# Fitting a nanobody to a helical face of a metal-binding protein

The surface this nanobody covered was a largely helical face of the target, a metal-binding protein, with hydrophobic side chains in the middle and polar ones around the edge.

Target sequence: MHKEELIALHQFMFTIKENLESENPNLSFEHYNSLKINPNQVHKSKMEHKHAIFVLGEEIAEAMKDVEPSASKRIAARMSELARRTEKEIDEMPDEKY

Starting nanobody: QVQLVESGGGLVQAGGSLRLSCAASGRTDSIKVMGWFRQAPGKEREIVGAIIIWFGFAYYADSVRGRVTISRDYAQNTVYLQMNSLKPEDTAVYYCAAVVKLSGNNNLSPDSFQYWGQGTQVTVSS

Backbone model:
Amino acid sequence: MHKEELIALHQFMFTIKENLESENPNLSFEHYNSLKINPNQVHKSKMEHKHAIFVLGEEIAEAMKDVEPSASKRIAARMSELARRTEKEIDEMPDEKY
Amino acid sequence: QVQLVESGGGLVQAGGSLRLSCAASGRTDSIKVMGWFRQAPGKEREIVGAIIIWFGFAYYADSVRGRVTISRDYAQNTVYLQMNSLKPEDTAVYYCAAVVKLSGNNNLSPDSFQYWGQGTQVTVSS
């Protein structure tokens, strides 16, 4: 997936986050928010956006656990694993600052 | 090009269930998001829910959350909307829609979806 497509997917996921927060103000996206990244930061690297997408996907899935408990748990676990792999790939990339 | 065809609409009593199908054909491997929308007479088209194809999870609008489920039959390129505990307020034309090209205006509005089915009528009687 190209960087522009990843950023656009990140924007779409961010819209879902905003809708969920407006419906339930008690939701916190603590891990995603701690990354200090959003879809408008087009200068951030492709892998940083990809990592943020997986972290956001995990927390969106957790927010849906009362609606679809088993599916949400499975999806959250997959997103968590993909986030971990992407973070490892970022740490192993030689000096590619963006 | 993607073509979408809905089926499964009909008349159902309040409290009943109905399953809608959306069969996709054409370049279906290019689909990024599948959504279900509905439009009641005199109202704007509104999202019911959407599934992110890459991740397989779904978002549901607050008005239907807990009563609807989106699922996929991967082999048949078909997306389902299972609706339970139906209410007269759920009476509408239901549309299947797809996002193929993600752009900078990605949101849950109809404008973000590029391909649409013709719609299927769901009528919930009191």
């Amino acid at each position: 997936m190209h960087k522009e497509e990843l950023i656009a997917l990140h924007q779409f996921m961010f819209t879902i986050k905003e809708n969920l927060e407006s419906e339930n103000p008690n939701l916190s996206f603590e891990h995603y928010n701690s990354l200090k990244i959003n879809p408008n930061q087009v200068h951030k690297s492709k892998m940083e956006h990809k990592h943020a997408i997986f972290v956001l996907g995990e927390e969106i899935a957790e927010a849906m656990k009362d609606v679809e408990p088993s599916a949400s748990k499975r999806i959250a676990a997959r997103m968590s694993e993909l986030a971990r792999r992407t973070e490892k790939e970022i740490d192993e990339m030689p000096d590619e600052k963006y | 090009q993607v073509q979408l065809v809905e089926s499964g609409g009909g008349l159902v009593q309040a409290g009943g269930s109905l399953r809608l199908s959306c069969a996709a054909s054409g370049r279906t491997d290019s689909i990024k998001v599948m959504g279900w929308f509905r439009q009641a007479p005199g109202k704007e088209r509104e999202i019911v829910g959407a599934i992110i194809i890459w991740f397989g999870f779904a978002y549901y609008a607050d008005s239907v959350r807990g009563r609807v489920t989106i699922s996929r039959d991967y082999a048949q390129n078909t997306v389902y909307l299972q609706m339970n505990s139906l209410k007269p307020e759920d009476t509408a034309v239901y549309y299947c829609a797809a996002v193929v090209k993600l752009s900078g205006n990605n949101n849950l509005s109809p404008d973000s979806f590029q391909y649409w089915g013709q719609g299927t009528q769901v009528t919930v009687s009191s």

Residues are numbered sequentially along each chain, without an antibody numbering scheme. Every structure and outcome here came from computation, and none was measured in an experiment.

At the start, the binder's CDR2 loop lay across target Leu9, Met13, Ile60 and Met79, while CDR3 followed target Ala8 to Ile16. Framework residues reached target Glu23 and Glu68. Each variant was made from, and compared with, the working design, meaning the best so far.

## 1. Ile52Asn, Leu102Ile and Leu108Ile

Binder Ile52 rested on target Phe12, Leu102 on target Ala8 and Leu9, and Leu108 on target Phe12 and Ile16. With all three mutated, predicted affinity decreased sharply. No reliable pose emerged. A polar asparagine may have suited this greasy surface poorly, but the reshaped leucine positions could also have been responsible.

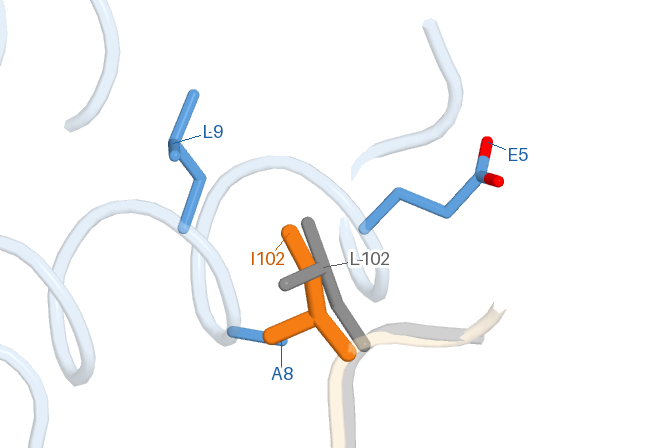
Leu102Ile beside target Glu5, Ala8 and Leu9, with the old side chain gray, the new one orange and target residues blue. Each close-up shows one of several predicted models, with close polar atoms joined by dashes; the discussion ignores those that don't recur across predictions.

## 2. Ile52Trp, Phe55Val and Asn106Arg

Binder Ile52 touched target Phe12, Phe55 lay among target Leu9, Met13, Ile53, Phe54 and Met79, and Asn106 hydrogen-bonded to target Ala8 and Thr15. The combination was predicted to be very harmful. The binder could not be placed with confidence, leaving crowding, lost packing and added charge all plausible causes.

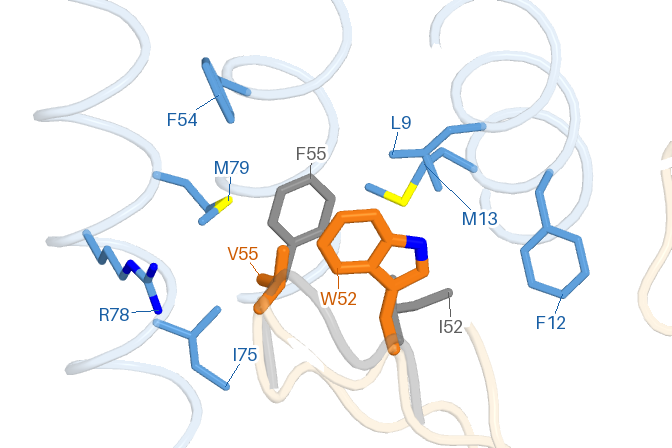
Phe55Val and Ile52Trp near target Leu9, Phe12, Met13 and Met79.

## 3. Ala58Thr

In CDR2, Ala58 only grazed target Met64 and Glu68. Threonine increased predicted affinity, and this variant became the working design. The new side chain merely brushed target Ile16 and Met64, so the benefit may have come from nearby adjustments, such as binder Ile52 reaching target Leu9.

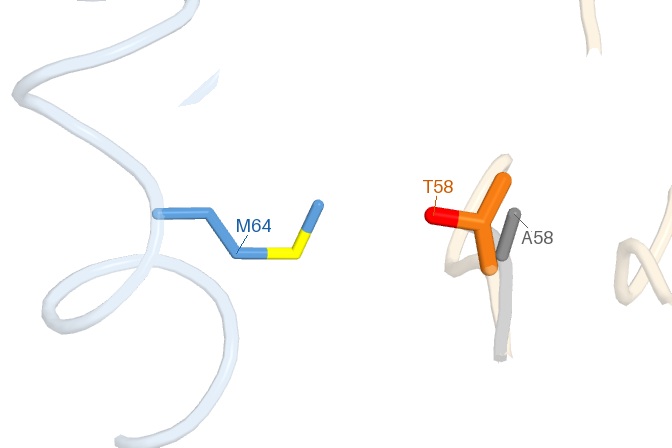
Ala58Thr next to target Met64.

## 4. Asn105Gly

Asn105, in CDR3, had no lasting contact with the target. Removing its side chain was predicted to be helpful, and the mutation was kept. Gly105 just reached target Gln11. Glycine allows backbone angles that other residues resist, which may have eased the loop's fit.

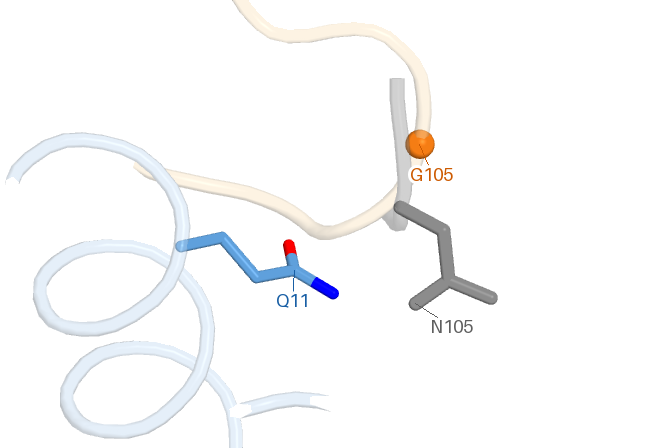
Asn105Gly beside target Gln11.

## 5. Phe55Gly

The ring of binder Phe55 sat against target Leu9, Met13, Ile53 and Met79. Predicted affinity fell steeply without it. Glycine retained only a faint contact with Met79, and the pose shifted, bringing binder Trp54 onto part of the vacated surface. That apparently could not replace a ring seated in this hydrophobic patch.

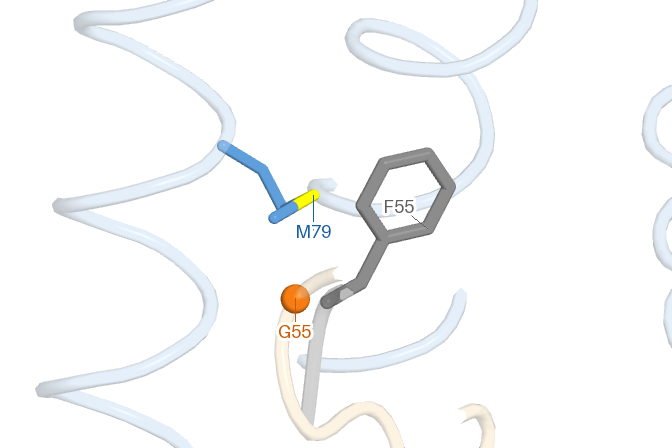
Phe55Gly near target Met79.

## 6. Ala50Arg

In the working design, the small binder residue Ala50 packed against target Phe12. Arginine was predicted to be highly harmful. The model found no convincing pose, probably because a long, charged side chain could not fit where a methyl group had met an aromatic ring.

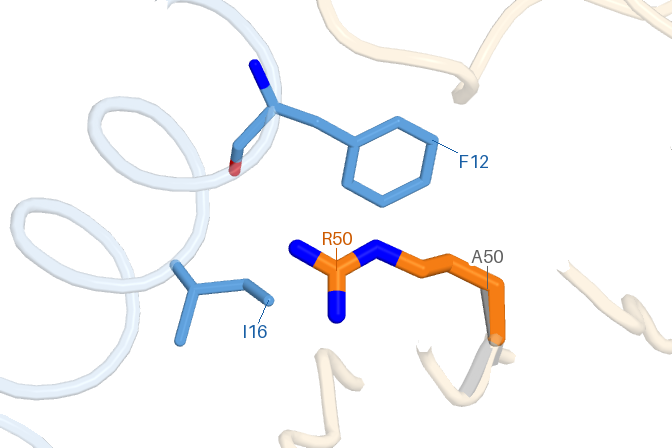
Ala50Arg near target Phe12 and Ile16.

## 7. Asn107His

Binder Asn107 touched target Phe12 and hydrogen-bonded to target Thr15 and the backbone of Gln11. Histidine left predicted affinity essentially unchanged and was not adopted here. It kept the Thr15 bond and packed along this stretch of helix, perhaps offsetting the lost backbone bond.

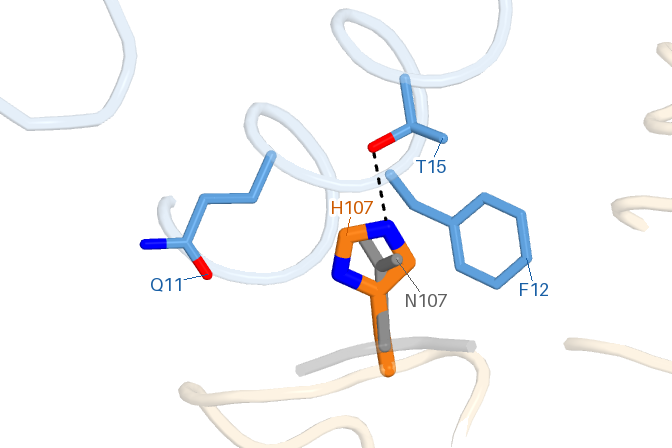
Asn107His with target Gln11, Phe12 and Thr15.

## 8. Asn107Thr

The same asparagine, with its bonds to target Gln11 and Thr15, was next changed to threonine. Predicted affinity decreased. Thr107 still touched target Phe12 but made neither hydrogen bond, likely because its hydroxyl could not reach as far.

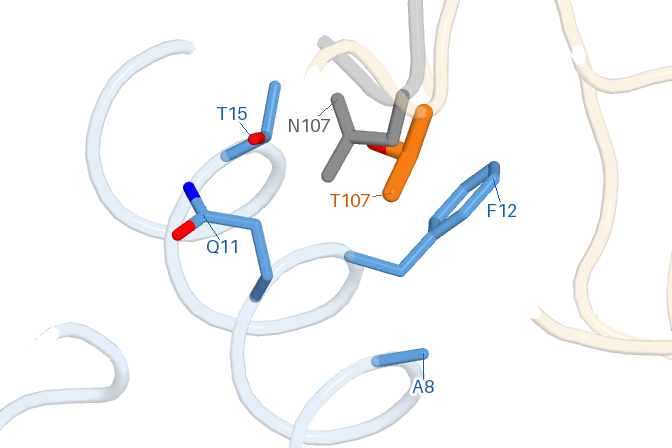
Asn107Thr with target Ala8, Gln11, Phe12 and Thr15.

## 9. Ser30Lys, Phe57Tyr and Gly104Pro

Binder Ser30 had no regular target contact, and Gly104 skimmed target Ala8 and Gln11. Binder Phe57 was enclosed by target residues including Met13, Ile16, Gly57, Ile60, Met64 and Ile75. Together, the mutations were predicted to be harmful. The pose moved, Lys30 stayed free, Pro104 met target Glu4, and Tyr57 kept only target Ile16, Ile60 and Met64. Its hydroxyl may have suited the pocket poorly, though that mutation was not tested alone.

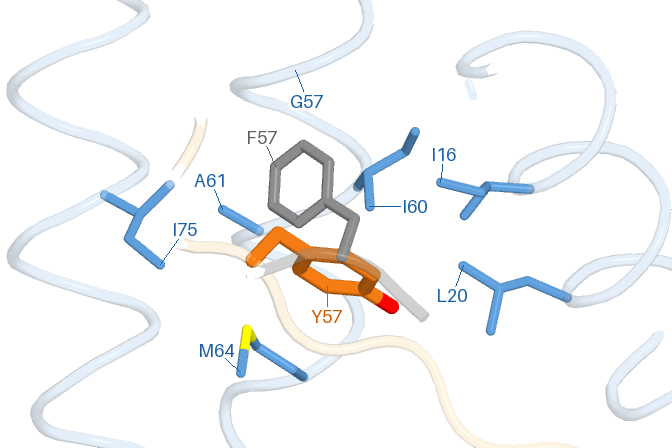
Phe57Tyr among target Ile16, Gly57, Ile60, Met64 and Ile75.

## 10. Val33Thr

Val33, in CDR1, leaned on target Phe12. Swapping it for the similarly shaped threonine lowered predicted affinity. The contact survived, suggesting that chemistry mattered here: a hydroxyl is costlier than a methyl group to bury against a hydrophobic ring.

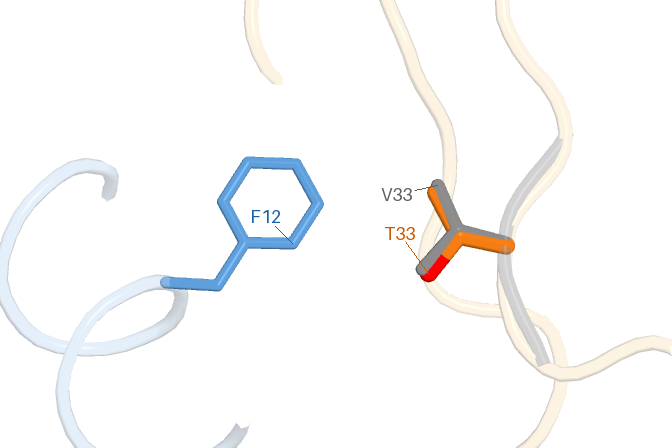
Val33Thr against target Phe12.

## 11. Asn107Arg

Binder Asn107, still bonded to target Gln11 and Thr15, was now replaced by arginine. A large decrease in predicted affinity followed. Arg107 hydrogen-bonded to Gln11 and touched target Phe12 but, like threonine, missed Thr15. Binder Ala50 also lost Phe12, so the extra bulk may have disturbed neighboring packing.

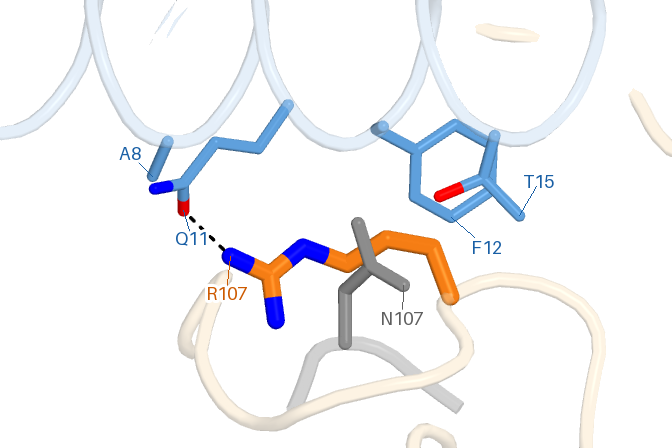
Asn107Arg with target Gln11, Phe12 and Thr15.

## 12. Phe57Trp

Binder Phe57 occupied the pocket lined by target Met13, Ile16, Gly57, Ile60, Ala61, Met64 and Ile75. Tryptophan was predicted to do severe harm. No dependable pose was obtained, which suggested that the pocket lacked room for a double ring.

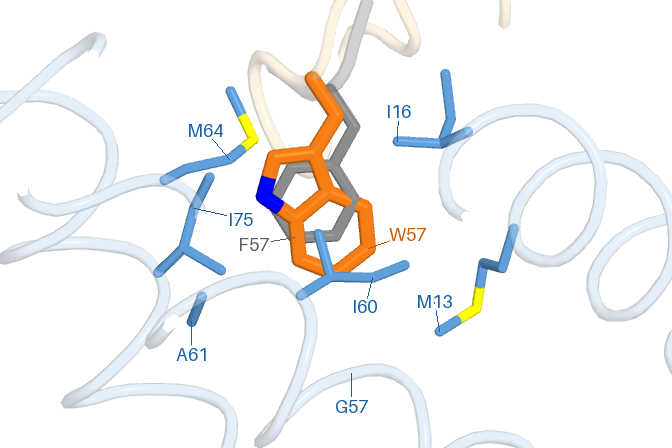
Phe57Trp among target Met13, Ile16, Gly57, Ile60 and Met64.

## 13. Trp54Arg

Binder Trp54 had touched the target in the starting design, but no longer did so consistently. With arginine there, predicted affinity decreased. Arg54 reached target Met1, while the pose shifted and binder Ala50, Ile52 and Phe55 each lost a hydrophobic contact. Positive charge may have been unwelcome near target Lys50.

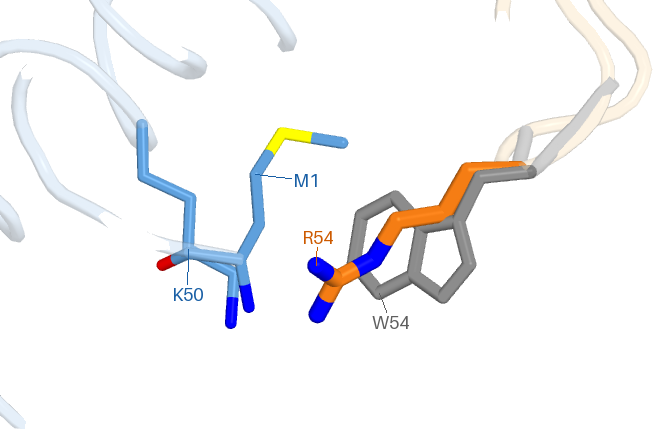
Trp54Arg near target Met1 and Lys50.

## 14. Phe57Ile, Gly104Pro and Asn107His

Binder Phe57 filled the pocket around target Ile60, Gly104 skimmed target Ala8 and Gln11, and Asn107 bonded to target Gln11 and Thr15. This set increased predicted affinity and gave the next working design.

In the shifted pose, Ile57 packed against target Gly57, Ile60 and Met79, while Pro104 and His107 touched the target only lightly. Binder Thr58 gained a hydrogen bond to target Glu68, and Phe55 reached target Phe54. A smaller residue at binder position 57 may have let CDR2 settle differently, but the gain could not be assigned to one mutation.

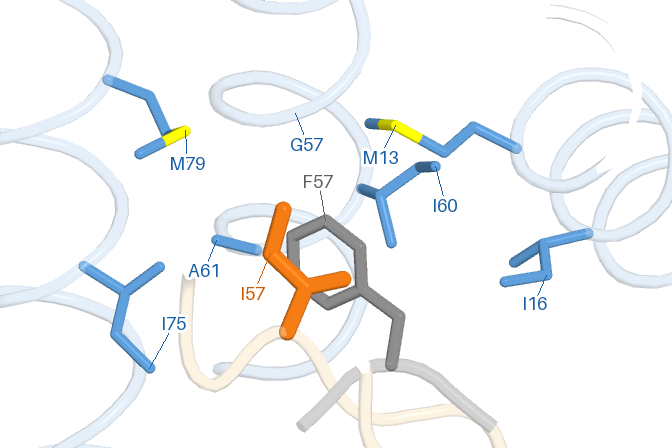
Phe57Ile among target Gly57, Ile60, Ile75 and Met79.

## 15. Trp54Glu

By now, binder Trp54 only brushed target Arg78. Glutamate was predicted to be helpful and was carried forward. Glu54 made just a glancing contact with target Met1, and binder Phe55 lost target Leu9 and Ile53, so the contacts did not explain the gain. Negative charge might suit the nearby basic residues, consistent with the earlier arginine result, although no salt bridge appeared.

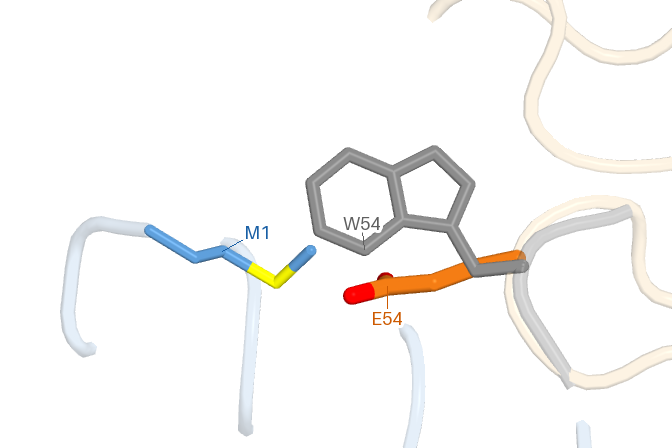
Trp54Glu near target Met1.

## 16. Tyr59Ile, Asn106Arg and Leu108Trp

Binder Tyr59 lay along target Ile16, Asn19 and Leu20 and hydrogen-bonded to target Glu23. The backbone of binder Asn106 bonded to target Thr15, and Leu108 covered target Phe12, Thr15, Ile16 and Asn19. Predicted affinity dropped heavily. Ile59 kept only Ile16, Arg106 had no stable contact, and Trp108 held only Thr15 and Ile16. The combined loss of hydrogen bonds and packing probably accounted for the result.

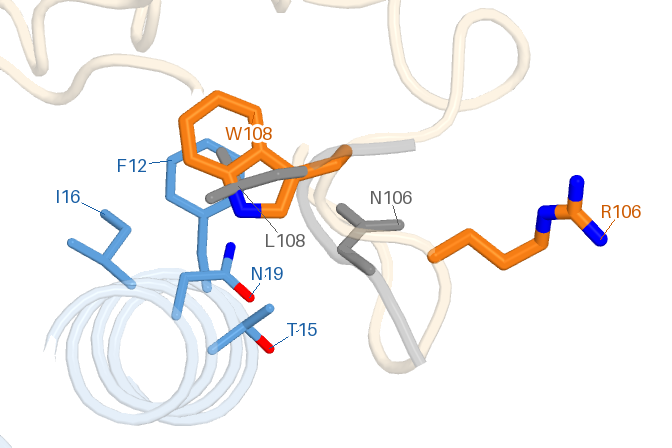
Leu108Trp and Asn106Arg near target Phe12, Thr15, Ile16 and Asn19.

## 17. Met34Val

Met34, in CDR1, made no consistent target contact. Valine was predicted to be harmless but no better, and the working design stood. Val34 also stayed clear of the target, which likely explained the indifference.

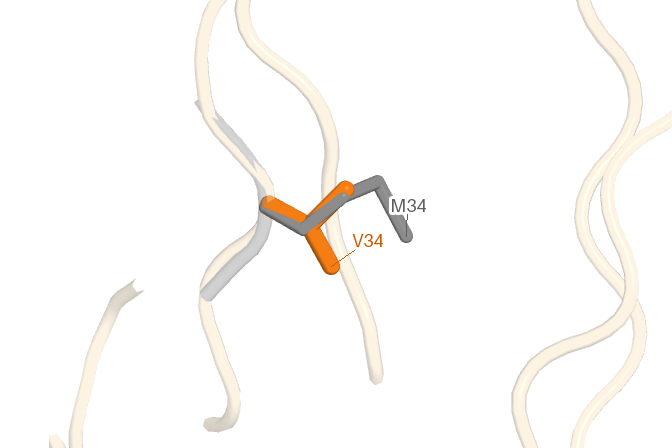
Met34Val, with no target residue close enough to be drawn.

## 18. Val99Ile

Val99, at the base of CDR3, had no steady hold on the target. Predicted affinity stayed about level with isoleucine, so valine was retained. The longer side chain reached target Phe12, but apparently added little to an already well-covered ring.

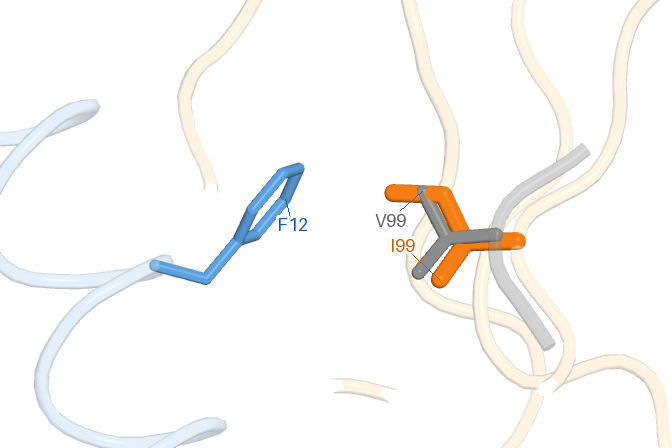
Val99Ile beside target Phe12.

## 19. Leu102Arg

Binder Leu102 packed against target Ala8, Leu9 and Phe12. Arginine here was predicted to be strongly harmful. No trustworthy pose remained, plausibly because a charged group had replaced a snug hydrocarbon on a nonpolar patch.

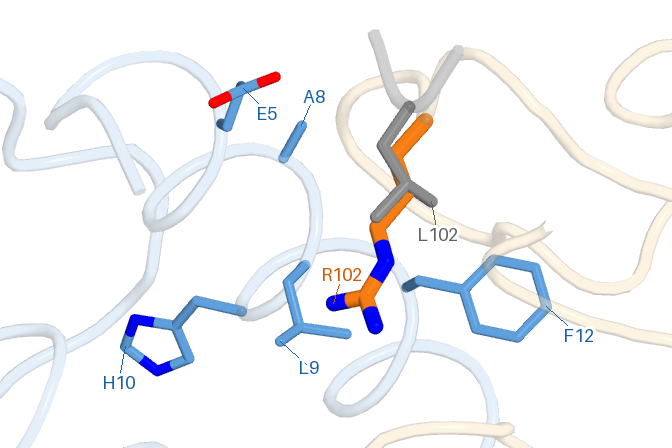
Leu102Arg near target Glu5, Ala8, Leu9 and Phe12.

## The best design

Variant 15 was best overall, carrying Trp54Glu, Phe57Ile, Ala58Thr, Gly104Pro, Asn105Gly and Asn107His. Its predicted affinity was far above that of the starting nanobody, and its interface was modelled with confidence.

Final sequence: QVQLVESGGGLVQAGGSLRLSCAASGRTDSIKVMGWFRQAPGKEREIVGAIIIEFGITYYADSVRGRVTISRDYAQNTVYLQMNSLKPEDTAVYYCAAVVKLSPGNHLSPDSFQYWGQGTQVTVSS

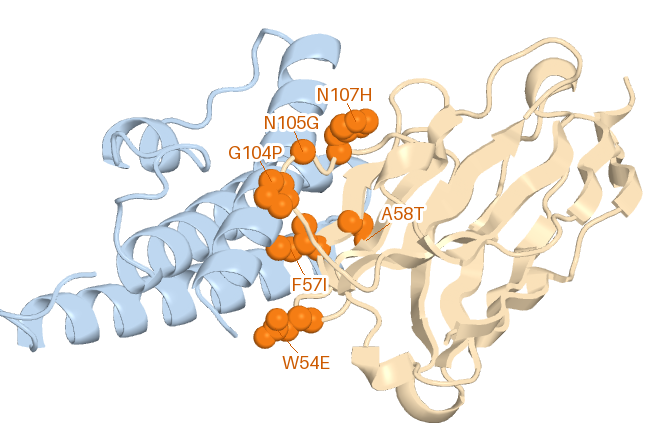
The whole final complex, with the target pale blue, the binder pale orange and side chains that differ from the start as orange spheres.

## What this target wants from a binder

The predictions favored close hydrophobic cover for target Leu9, Phe12, Met13 and Ile16, supplied by binder Val33, Ile52, Leu102 and Leu108. They also favored keeping the ring of binder Phe55 against target Phe54 and Met79, and a nonpolar side chain no larger than phenylalanine at binder position 57, beside target Ile60.

Around this core, the best model used hydrogen bonds from binder Tyr59 to target Glu23, from Thr58 and Tyr60 to target Glu68, and from the CDR3 backbone to target Gln11 and Thr15, though these were not tested individually. The predictions preferred glycine at binder position 105, glutamate at 54, and asparagine or histidine at 107.

They argued against arginine at binder positions 50, 54, 102 and 107, threonine at 33 or 107, tryptophan at 57, and stripping away the ring at 55. In these models, a side chain's size and polarity had to suit its site, and an extra contact alone did not guarantee a gain.